Mutations in an antibody Fv modelled against a Mesorhizobium DUF1127 domain-containing protein

Target, a DUF1127 domain-containing protein from Mesorhizobium sp.: MSAAQRAKHLDERGLRLAISVIELWISISASRLGYWRDLGMSDEKIRIRLGLLHTDHHTMVDTYERRFGELPRRPLGSVVTSGAF

Starting Fv: VH: DVQLQESGPSLVKPSQTLSLTCSVTGDSSTRNIWSWIRKFPGNRLEYMGYVLNPYMTVYNPSLKSRISITRDTSKNQYYLDLNSVTTEDTATYYCANRSVEYWGQGTLVTVSA VL: DIVLTQSPATLSVTPGNSVSLSCRASQSVGDSLHWYQQKSHESPRLLIKYASQSLSGIPSRFSGSGSGTDFTLSINSVETEDFGMYFCQQRLEQLRTFGGGTKLEIK

This is the structural model for those sequences.
Amino acid sequence: MSAAQRAKHLDERGLRLAISVIELWISISASRLGYWRDLGMSDEKIRIRLGLLHTDHHTMVDTYERRFGELPRRPLGSVVTSGAF
Amino acid sequence: DVQLQESGPSLVKPSQTLSLTCSVTGDSSTRNIWSWIRKFPGNRLEYMGYVLNPYMTVYNPSLKSRISITRDTSKNQYYLDLNSVTTEDTATYYCANRSVEYWGQGTLVTVSA
Amino acid sequence: DIVLTQSPATLSVTPGNSVSLSCRASQSVGDSLHWYQQKSHESPRLLIKYASQSLSGIPSRFSGSGSGTDFTLSINSVETEDFGMYFCQQRLEQLRTFGGGTKLEIK
């Protein structure tokens, strides 16, 4: 099921949560590049993974903006440190 | 309402780095993410890119090796650095939100010897 | 890259008449297209969201239509304050692109 299909069926809070989860996964994946390389993942696989997450993020945020307007303010640290909306 | 204000030098010499600041003020329910857009003489607009966090950036490929967009969350400020400028980088520079709904006033930067 | 081609480059009109501005995309963008107005010495202003969605504070004489690759901004009964530049922008991709603009000027 595509990110677009998932996004159109979530309510406003569900979509905000999904976006926050994607942002967390991007942060974790990017900050752990050395870890993935040590496990033998090629730079190409890492790049593809991050690209897919960025594409999903774009799709989810665009869907949110279309349905509900501007995404509420989110300081960079709150995604990483809070775990809650 | 959200207010955006660009600041920085109006004149930059070729080969130097163009550095601009976008200051964001006002009541906002908007996301803490801002983009940079420039308008060349002749009215062509170019989307330069945005940053969400150090790991999530989108840069125009034509600028990729020269551009850096960063933020300081404590000051609610966003920065544009464009390296190795030429006269072709002369433009009015705007900051805008990710959805490109709110725009700053713009600041004209001239690149000349 | 998605290229947006706007036509005509310049459109001369007598106030009171209606006009249509064209934006064509090099590939389908669905309805992910915005229209902006920029008057002299001002920042751009968003007029129409997602091809046809109206906005609070924008006069009802502005309307948008189209989907896919062909889009139109219509201005019914142009007023003197409407003269300036008009840009389309696609937002299907993370990297936005703008059309080259249409200058609306007094005939």
């Amino acid at each position: 099921m595509s990110a677009a299909q998932r996004a159109k069926h979530l309510d406003e809070r569900g979509l905000r949560l999904a976006i926050s989860v994607i942002e967390l996964w991007i942060s974790i994946s990017a900050s752990r590049l050395g870890y993935w390389r040590d496990l033998g993942m090629s730079d190409e696989k890492i790049r593809i993974r991050l690209g897919l997450l960025h594409t999903d993020h774009h799709t989810m945020v665009d869907t949110y903006e279309r349905r509900f307007g501007e995404l509420p303010r989110r300081p960079l640290g709150s995604v990483v440190t809070s775990g809650a909306f | 309402d959200v207010q955006l204000q660009e600041s920085g030098p109006s004149l930059v010499k070729p080969s130097q780095t163009l550095s601009l600041t976008c200051s964001v003020t006002g009541d906002s329910s908007t996301r803490n993410i801002w983009s940079w857009i420039r308008k060349f003489p002749g009215n062509r607009l170019e989307y330069m890119g945005y940053v969400l966090n150090p790991y999530m950036t989108v840069y125009n490929p034509s600028l990729k090796s020269r551009i850096s967009i960063t933020r300081d969350t404590s000051k609610n400020q966003y920065y544009l650095d464009l390296n190795s400028v030429t006269t072709e980088d002369t433009a009015t520079y705007y900051c805008a939100n990710r959805s490109v709904e709110y725009w700053g006033q713009g600041t004209l930067v001239t690149v000349s010897a | 890259d998605i290229v947006l081609t706007q036509s005509p480059a310049t459109l001369s009109v007598t106030p009171g008449n209606s006009v249509s501005l064209s934006c064509r995309a090099s590939q389908s963008v669905g309805d992910s297209l915005h229209w902006y107005q920029q008057k002299s010495h001002e920042s751009p202003r968003l007029l129409i969201k997602y091809a046809s969605q109206s906005l609070s504070g924008i006069p009802s004489r502005f309307s948008g239509s189209g989907s896919g690759t062909d889009f139109t901004l219509s201005i019914n009964s142009v007023e003197t304050e409407d003269f300036g530049m008009y840009f389309c922008q696609q937002r299907l991709e993370q990297l936005r692109t703008f059309g080259g603009g249409t200058k609306l000027e007094i005939k």

Binder residues are marked HC (heavy chain) or LC (light chain), and unmarked residues belong to the target. Numbering is sequential along each chain. All structures and changes in binding were computed, not measured.

The site spanned helical surface and an adjoining loop. In the starting model, HC Tyr55 and HC Met56 lay against Ala30, Ile26 and His54, while HC Arg31 paired with Glu23. HC Arg98 and LC Arg91 faced the acidic patch of Asp62 and Glu65, LC Asp31 paired with Arg66, and CDR-L3 ran past His58.

1. HC R31L, in CDR-H1, left predicted binding about the same and was not kept. The arginine's salt bridge to Glu23 and contact with Leu71 gave way to packing and a backbone hydrogen bond with Pro72, which may have offset the loss.

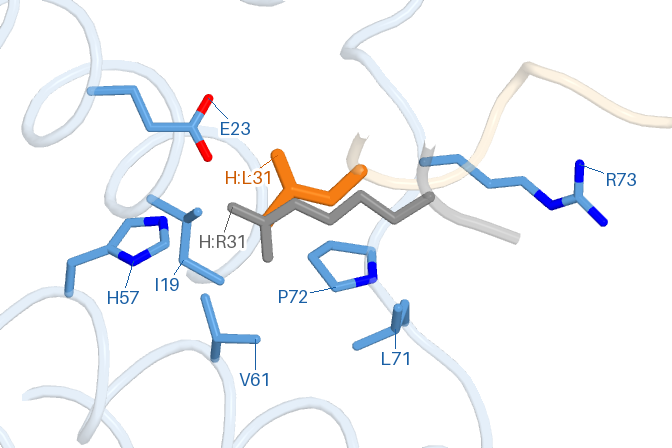
HC R31L near Glu23, Leu71 and Pro72, with the old side chain gray, the new one orange and target residues blue. The close-ups each come from a single predicted structure, whose polar contacts are dashed; the discussion ignores those that don't recur across predictions.

2. HC Y55R with LC Y50E was predicted to bind worse. HC Tyr55 had rested on Ala30, and LC Tyr50 had hydrogen-bonded to Asp62 and lain against Arg66. The variant could not be placed reliably. A charge on nonpolar Ala30 or a carboxylate beside Asp62 could each have been at fault.

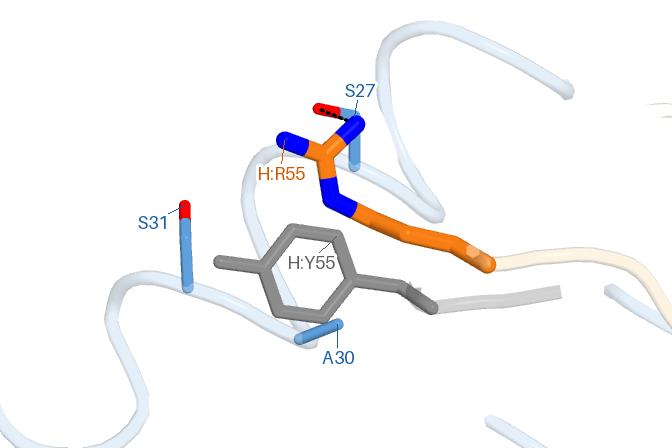
HC Y55R near Ser27, Ala30 and Ser31 of the target.

3. HC T30Q scored level with the running best, still the starting design, and was set aside. The threonine only grazed Arg73 and Arg74, and the longer glutamine found no stable partner.

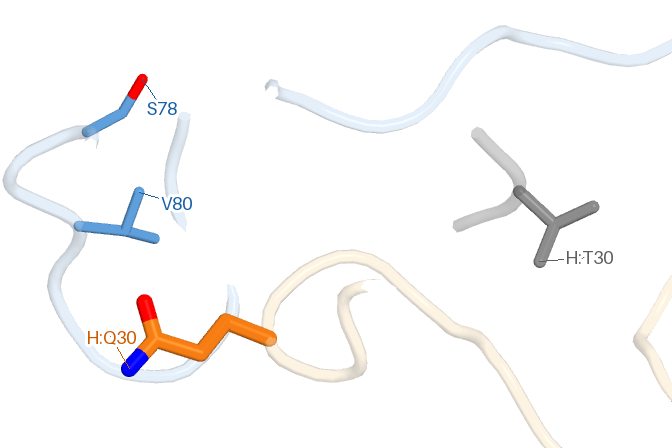
HC T30Q near Ser78 and Val80, with the old binder overlaid on the new pose.

4. Predicted affinity fell with LC Y50K, in CDR-L2. Lysine could in principle pair with Asp62, but no dependable pose emerged. The tyrosine's combination of a hydrogen bond to Asp62 and a ring against Arg66 was probably hard for a flexible, charged side chain to replace.

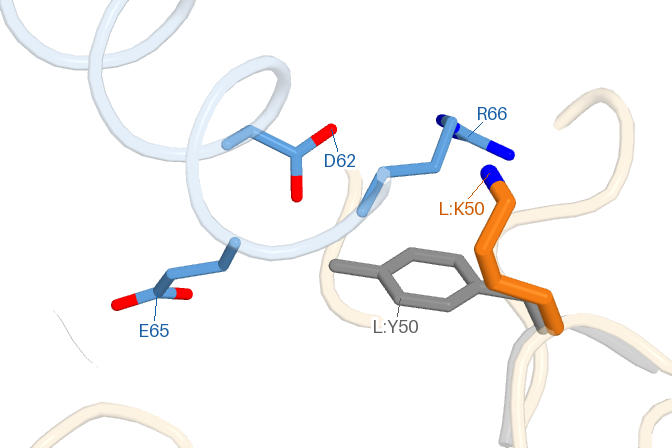
LC Y50K overlaid on the earlier pose, near Asp62, Glu65 and Arg66.

5. HC T30F with LC L92P made little predicted difference and was not retained. The phenylalanine reached Leu71, while proline, which has no amide hydrogen, lost the backbone hydrogen bond to His58. The salt bridge from HC Arg98 to Glu65 also disappeared, so gains and losses may have cancelled.

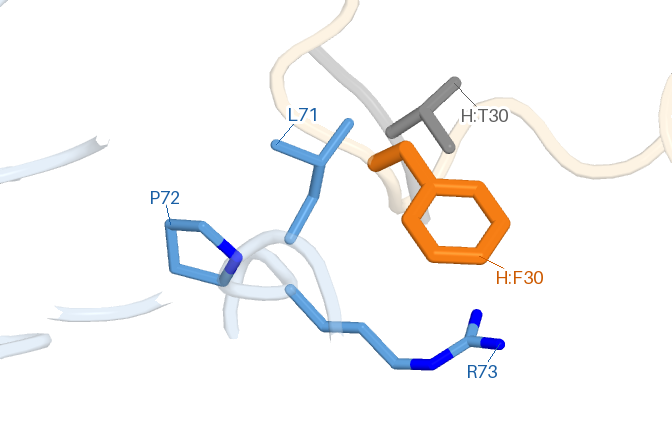
HC T30F near Leu71, Pro72 and Arg73, with the old binder overlaid on the new pose.

6. HC Y55T with HC S99T scored below the running best. The original residues had covered Ala30 and hydrogen-bonded to Glu70, respectively. Threonine may have been too short to replace the ring, but the pose was uncertain and neither mutation was tested alone.

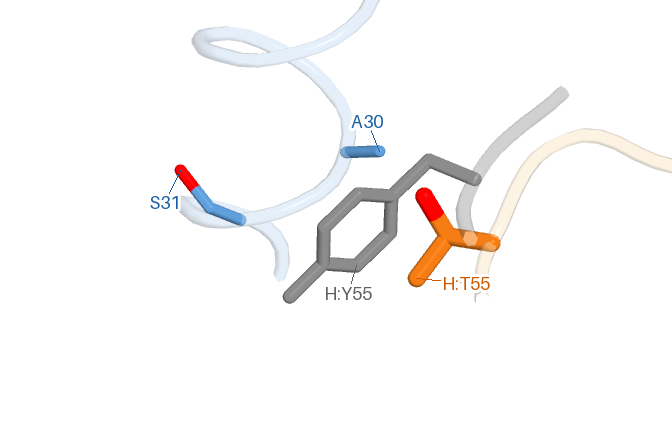
HC Y55T overlaid on the earlier pose, near Ala30 and Ser31 of the target.

7. LC Q94L, in CDR-L3, was predicted to bind far more tightly and became the running best. Glutamine had touched His58 and hydrogen-bonded to the His54 backbone. Leucine packed against both histidines, suggesting that their rings favored a nonpolar neighbor over a polar amide. Elsewhere, HC Ser29 gained hydrogen bonds to Arg73 and Arg74, while HC Arg98 lost its salt bridge to Glu65.

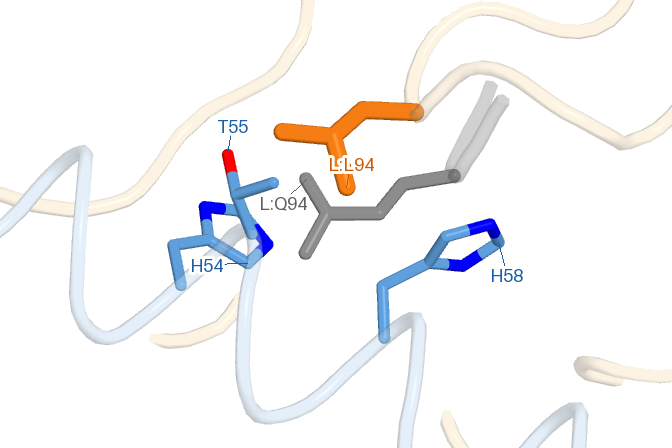
LC Q94L near His54, Thr55 and His58.

8. Predicted affinity held steady with HC T30S, which was not adopted. Threonine had skimmed the loop from Leu71 to Arg74. Serine hydrogen-bonded to Arg74, but neighboring HC Ser29 lost its bonds to that loop, apparently an even trade.

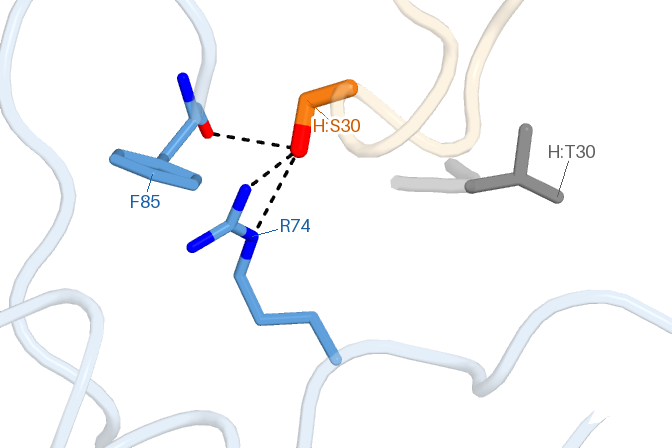
HC T30S near Arg74 and Phe85, with the old binder overlaid on the new pose.

9. With HC R98L, in CDR-H3, the modelled interface deteriorated sharply. Arginine had hydrogen-bonded to His58 and its backbone while lying across Val61 and Leu71. Leucine only brushed Leu71, so the position seemed to need both reach and a polar tip.

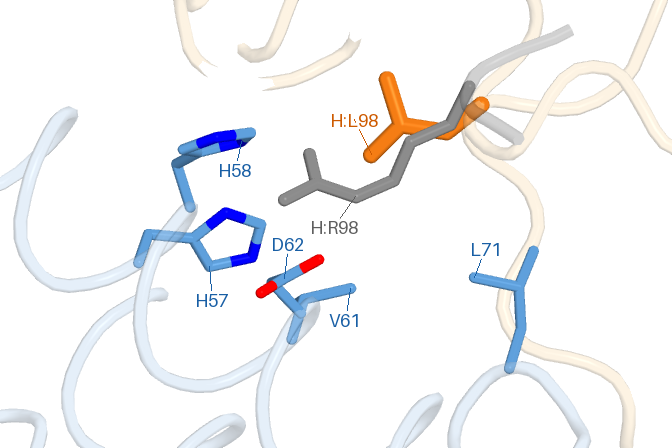
HC R98L near His58, Val61 and Leu71.

10. HC R31K with LC L92E was predicted to bind far more weakly. Lysine kept the Glu23 salt bridge but lost the arginine's contacts with Ile19, Ser20 and Pro72 through Arg74. The glutamate lost the backbone bond to His58. Since leucine had been tolerated at HC position 31, added negative charge near an acidic helix was a plausible cause, though the two effects were not separated.

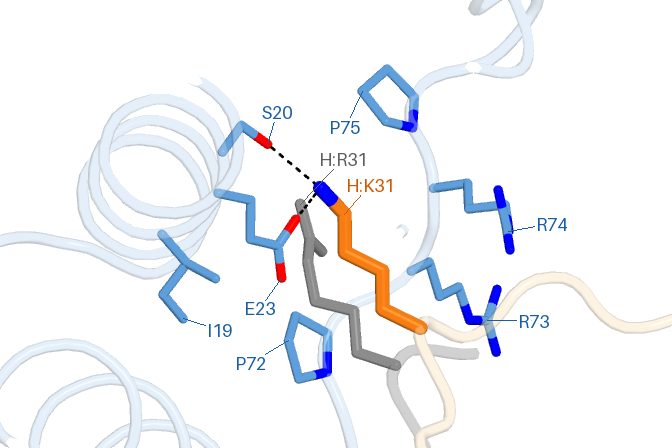
HC R31K near Ile19, Ser20, Glu23 and Pro72.

11. HC R31S with LC D31E scored above the running best, and both mutations were carried forward. Serine gave up the arginine's broad network, including the Glu23 salt bridge, for a glancing contact with Phe85. The glutamate preserved the salt bridge to Arg66, and the LC Glu93 backbone gained a hydrogen bond to His58. These contacts did not readily explain the gain, and neither mutation could be credited alone.

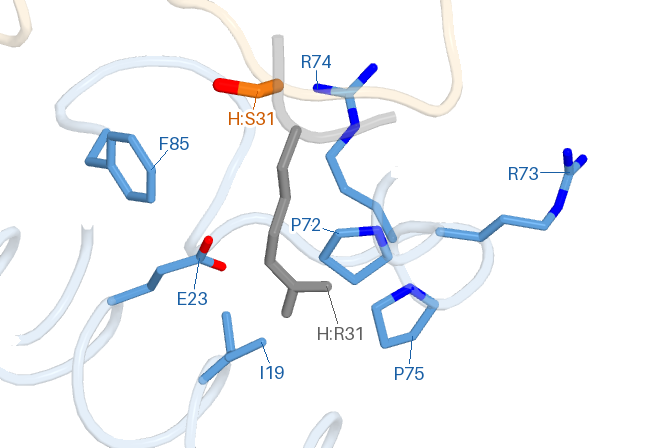
HC R31S near Glu23, Pro72, Arg74 and Phe85.

12. Predicted affinity rose with LC E93T, giving a new running best. Both residues made the same backbone hydrogen bond to His58, so the contacts offered no explanation. Removing a negative charge from a loop facing the helix that carries Asp62 and Glu65 may have helped.

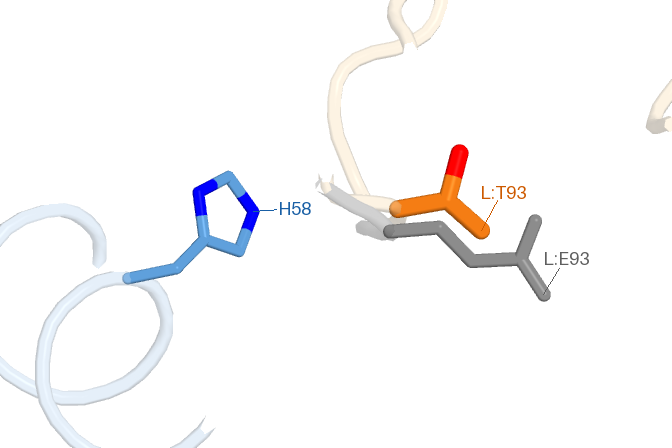
LC E93T beside His58.

13. LC Y50H was predicted to bind worse. Tyrosine now stretched across Asp62, Glu65 and Arg66, hydrogen-bonding to Glu65 and the Asp62 backbone. Histidine kept only the Arg66 contact. Together with step 4, this suggested a need for the larger ring and its hydroxyl.

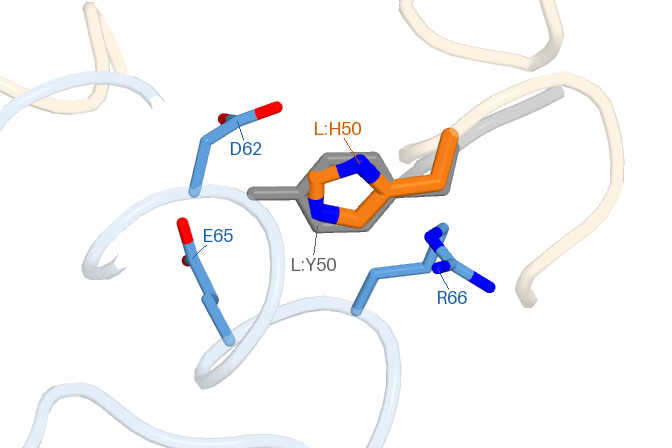
LC Y50H near Asp62, Glu65 and Arg66.

14. HC Y50F, in CDR-H2, scored far below the running best. The tyrosine had both packed against and hydrogen-bonded to His54, and the variant found no convincing binding position. Because phenylalanine lacks only the hydroxyl, that hydrogen bond was probably an important anchor.

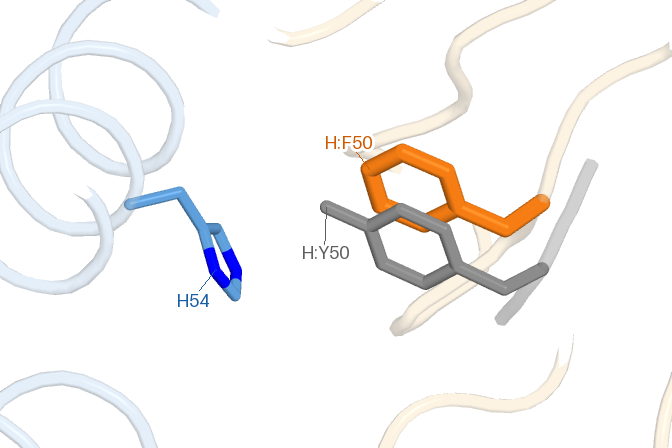
HC Y50F beside His54.

15. HC N32T produced no clear change in predicted binding and was not kept. Asparagine had touched Leu71, whereas threonine touched His57. HC Thr30 took up contact with Leu71 but lost its bond to Glu23, suggesting that CDR-H1 could settle in several comparable ways.

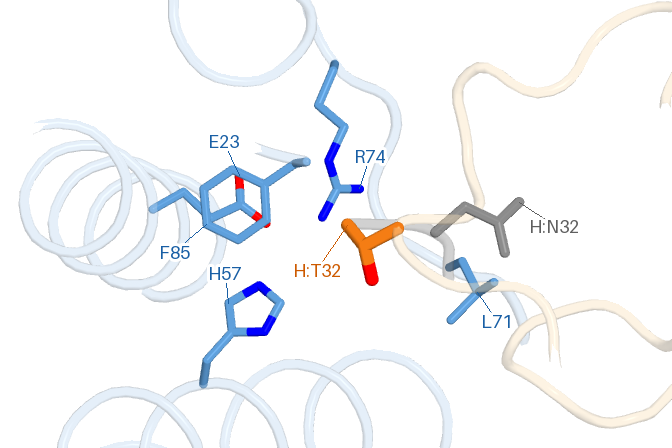
HC N32T near Glu23, His57 and Leu71.

16. With HC L52Y and HC M56L together, the modelled interface deteriorated. HC Leu56 kept the methionine's contacts with Ile26, Leu50 and His54. HC Tyr52 stayed on Ile26 but exchanged Phe85 for His54 and His57, and CDR-H1 lost hydrogen bonds to Glu23 and Pro72. The bulkier ring may have shifted the fit, although its effect was not isolated.

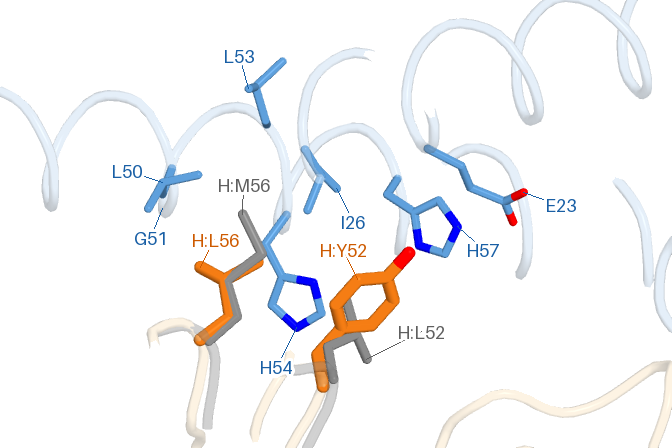
HC L52Y and HC M56L near Ile26, Leu50, His54 and His57.

17. LC L92H scored about the same as the running best and was not adopted. The hydrogen bond to His58 came from the binder's backbone and survived the exchange, which probably explained the tolerance.

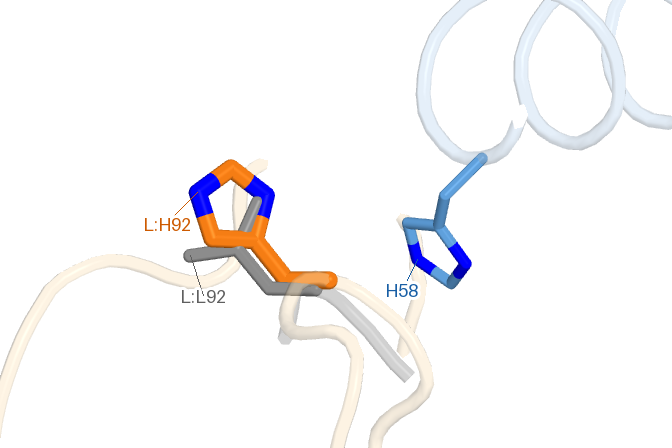
LC L92H beside His58.

The best design overall was that of step 12, carrying HC R31S, LC D31E, LC E93T and LC Q94L. It was predicted to bind far better than the starting Fv, with moderate confidence in the modelled interface.

Final Fv: VH: DVQLQESGPSLVKPSQTLSLTCSVTGDSSTSNIWSWIRKFPGNRLEYMGYVLNPYMTVYNPSLKSRISITRDTSKNQYYLDLNSVTTEDTATYYCANRSVEYWGQGTLVTVSA VL: DIVLTQSPATLSVTPGNSVSLSCRASQSVGESLHWYQQKSHESPRLLIKYASQSLSGIPSRFSGSGSGTDFTLSINSVETEDFGMYFCQQRLTLLRTFGGGTKLEIK

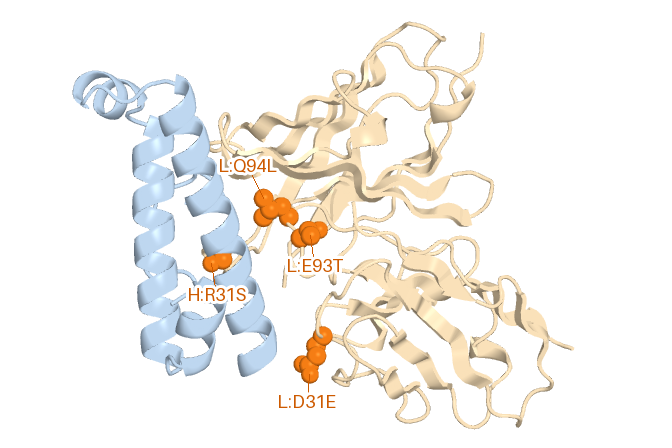
The final complex, with the target pale blue, the binder pale orange and side chains that differ from the start as orange spheres.

Taken together, the predictions favored a binder centered on His54 and His58, with nonpolar leucine at LC 94, a hydroxyl-bearing tyrosine at HC 50, and a long, hydrogen-bonding arginine at HC 98 reaching across Val61 and Leu71. Against Asp62, Glu65 and Arg66 they favored tyrosine at LC 50, accompanied in the final model by salt bridges from LC Lys49 and LC Arg91, which were never varied. HC Leu52, HC Tyr55 and HC Met56 covered the nonpolar surface around Ile26, Ala30 and Leu50, although these were tested only in double mutants.

The predictions also favored threonine over glutamate at LC 93, and serine at HC 31 combined with glutamate at LC 31. HC 30 and HC 32 tolerated the substitutions tried. The changes to avoid were removing the HC Tyr50 hydroxyl, putting a shorter nonpolar residue at HC 98, placing a charged residue or smaller ring at LC 50 and, less certainly, adding negative charge to CDR-L3.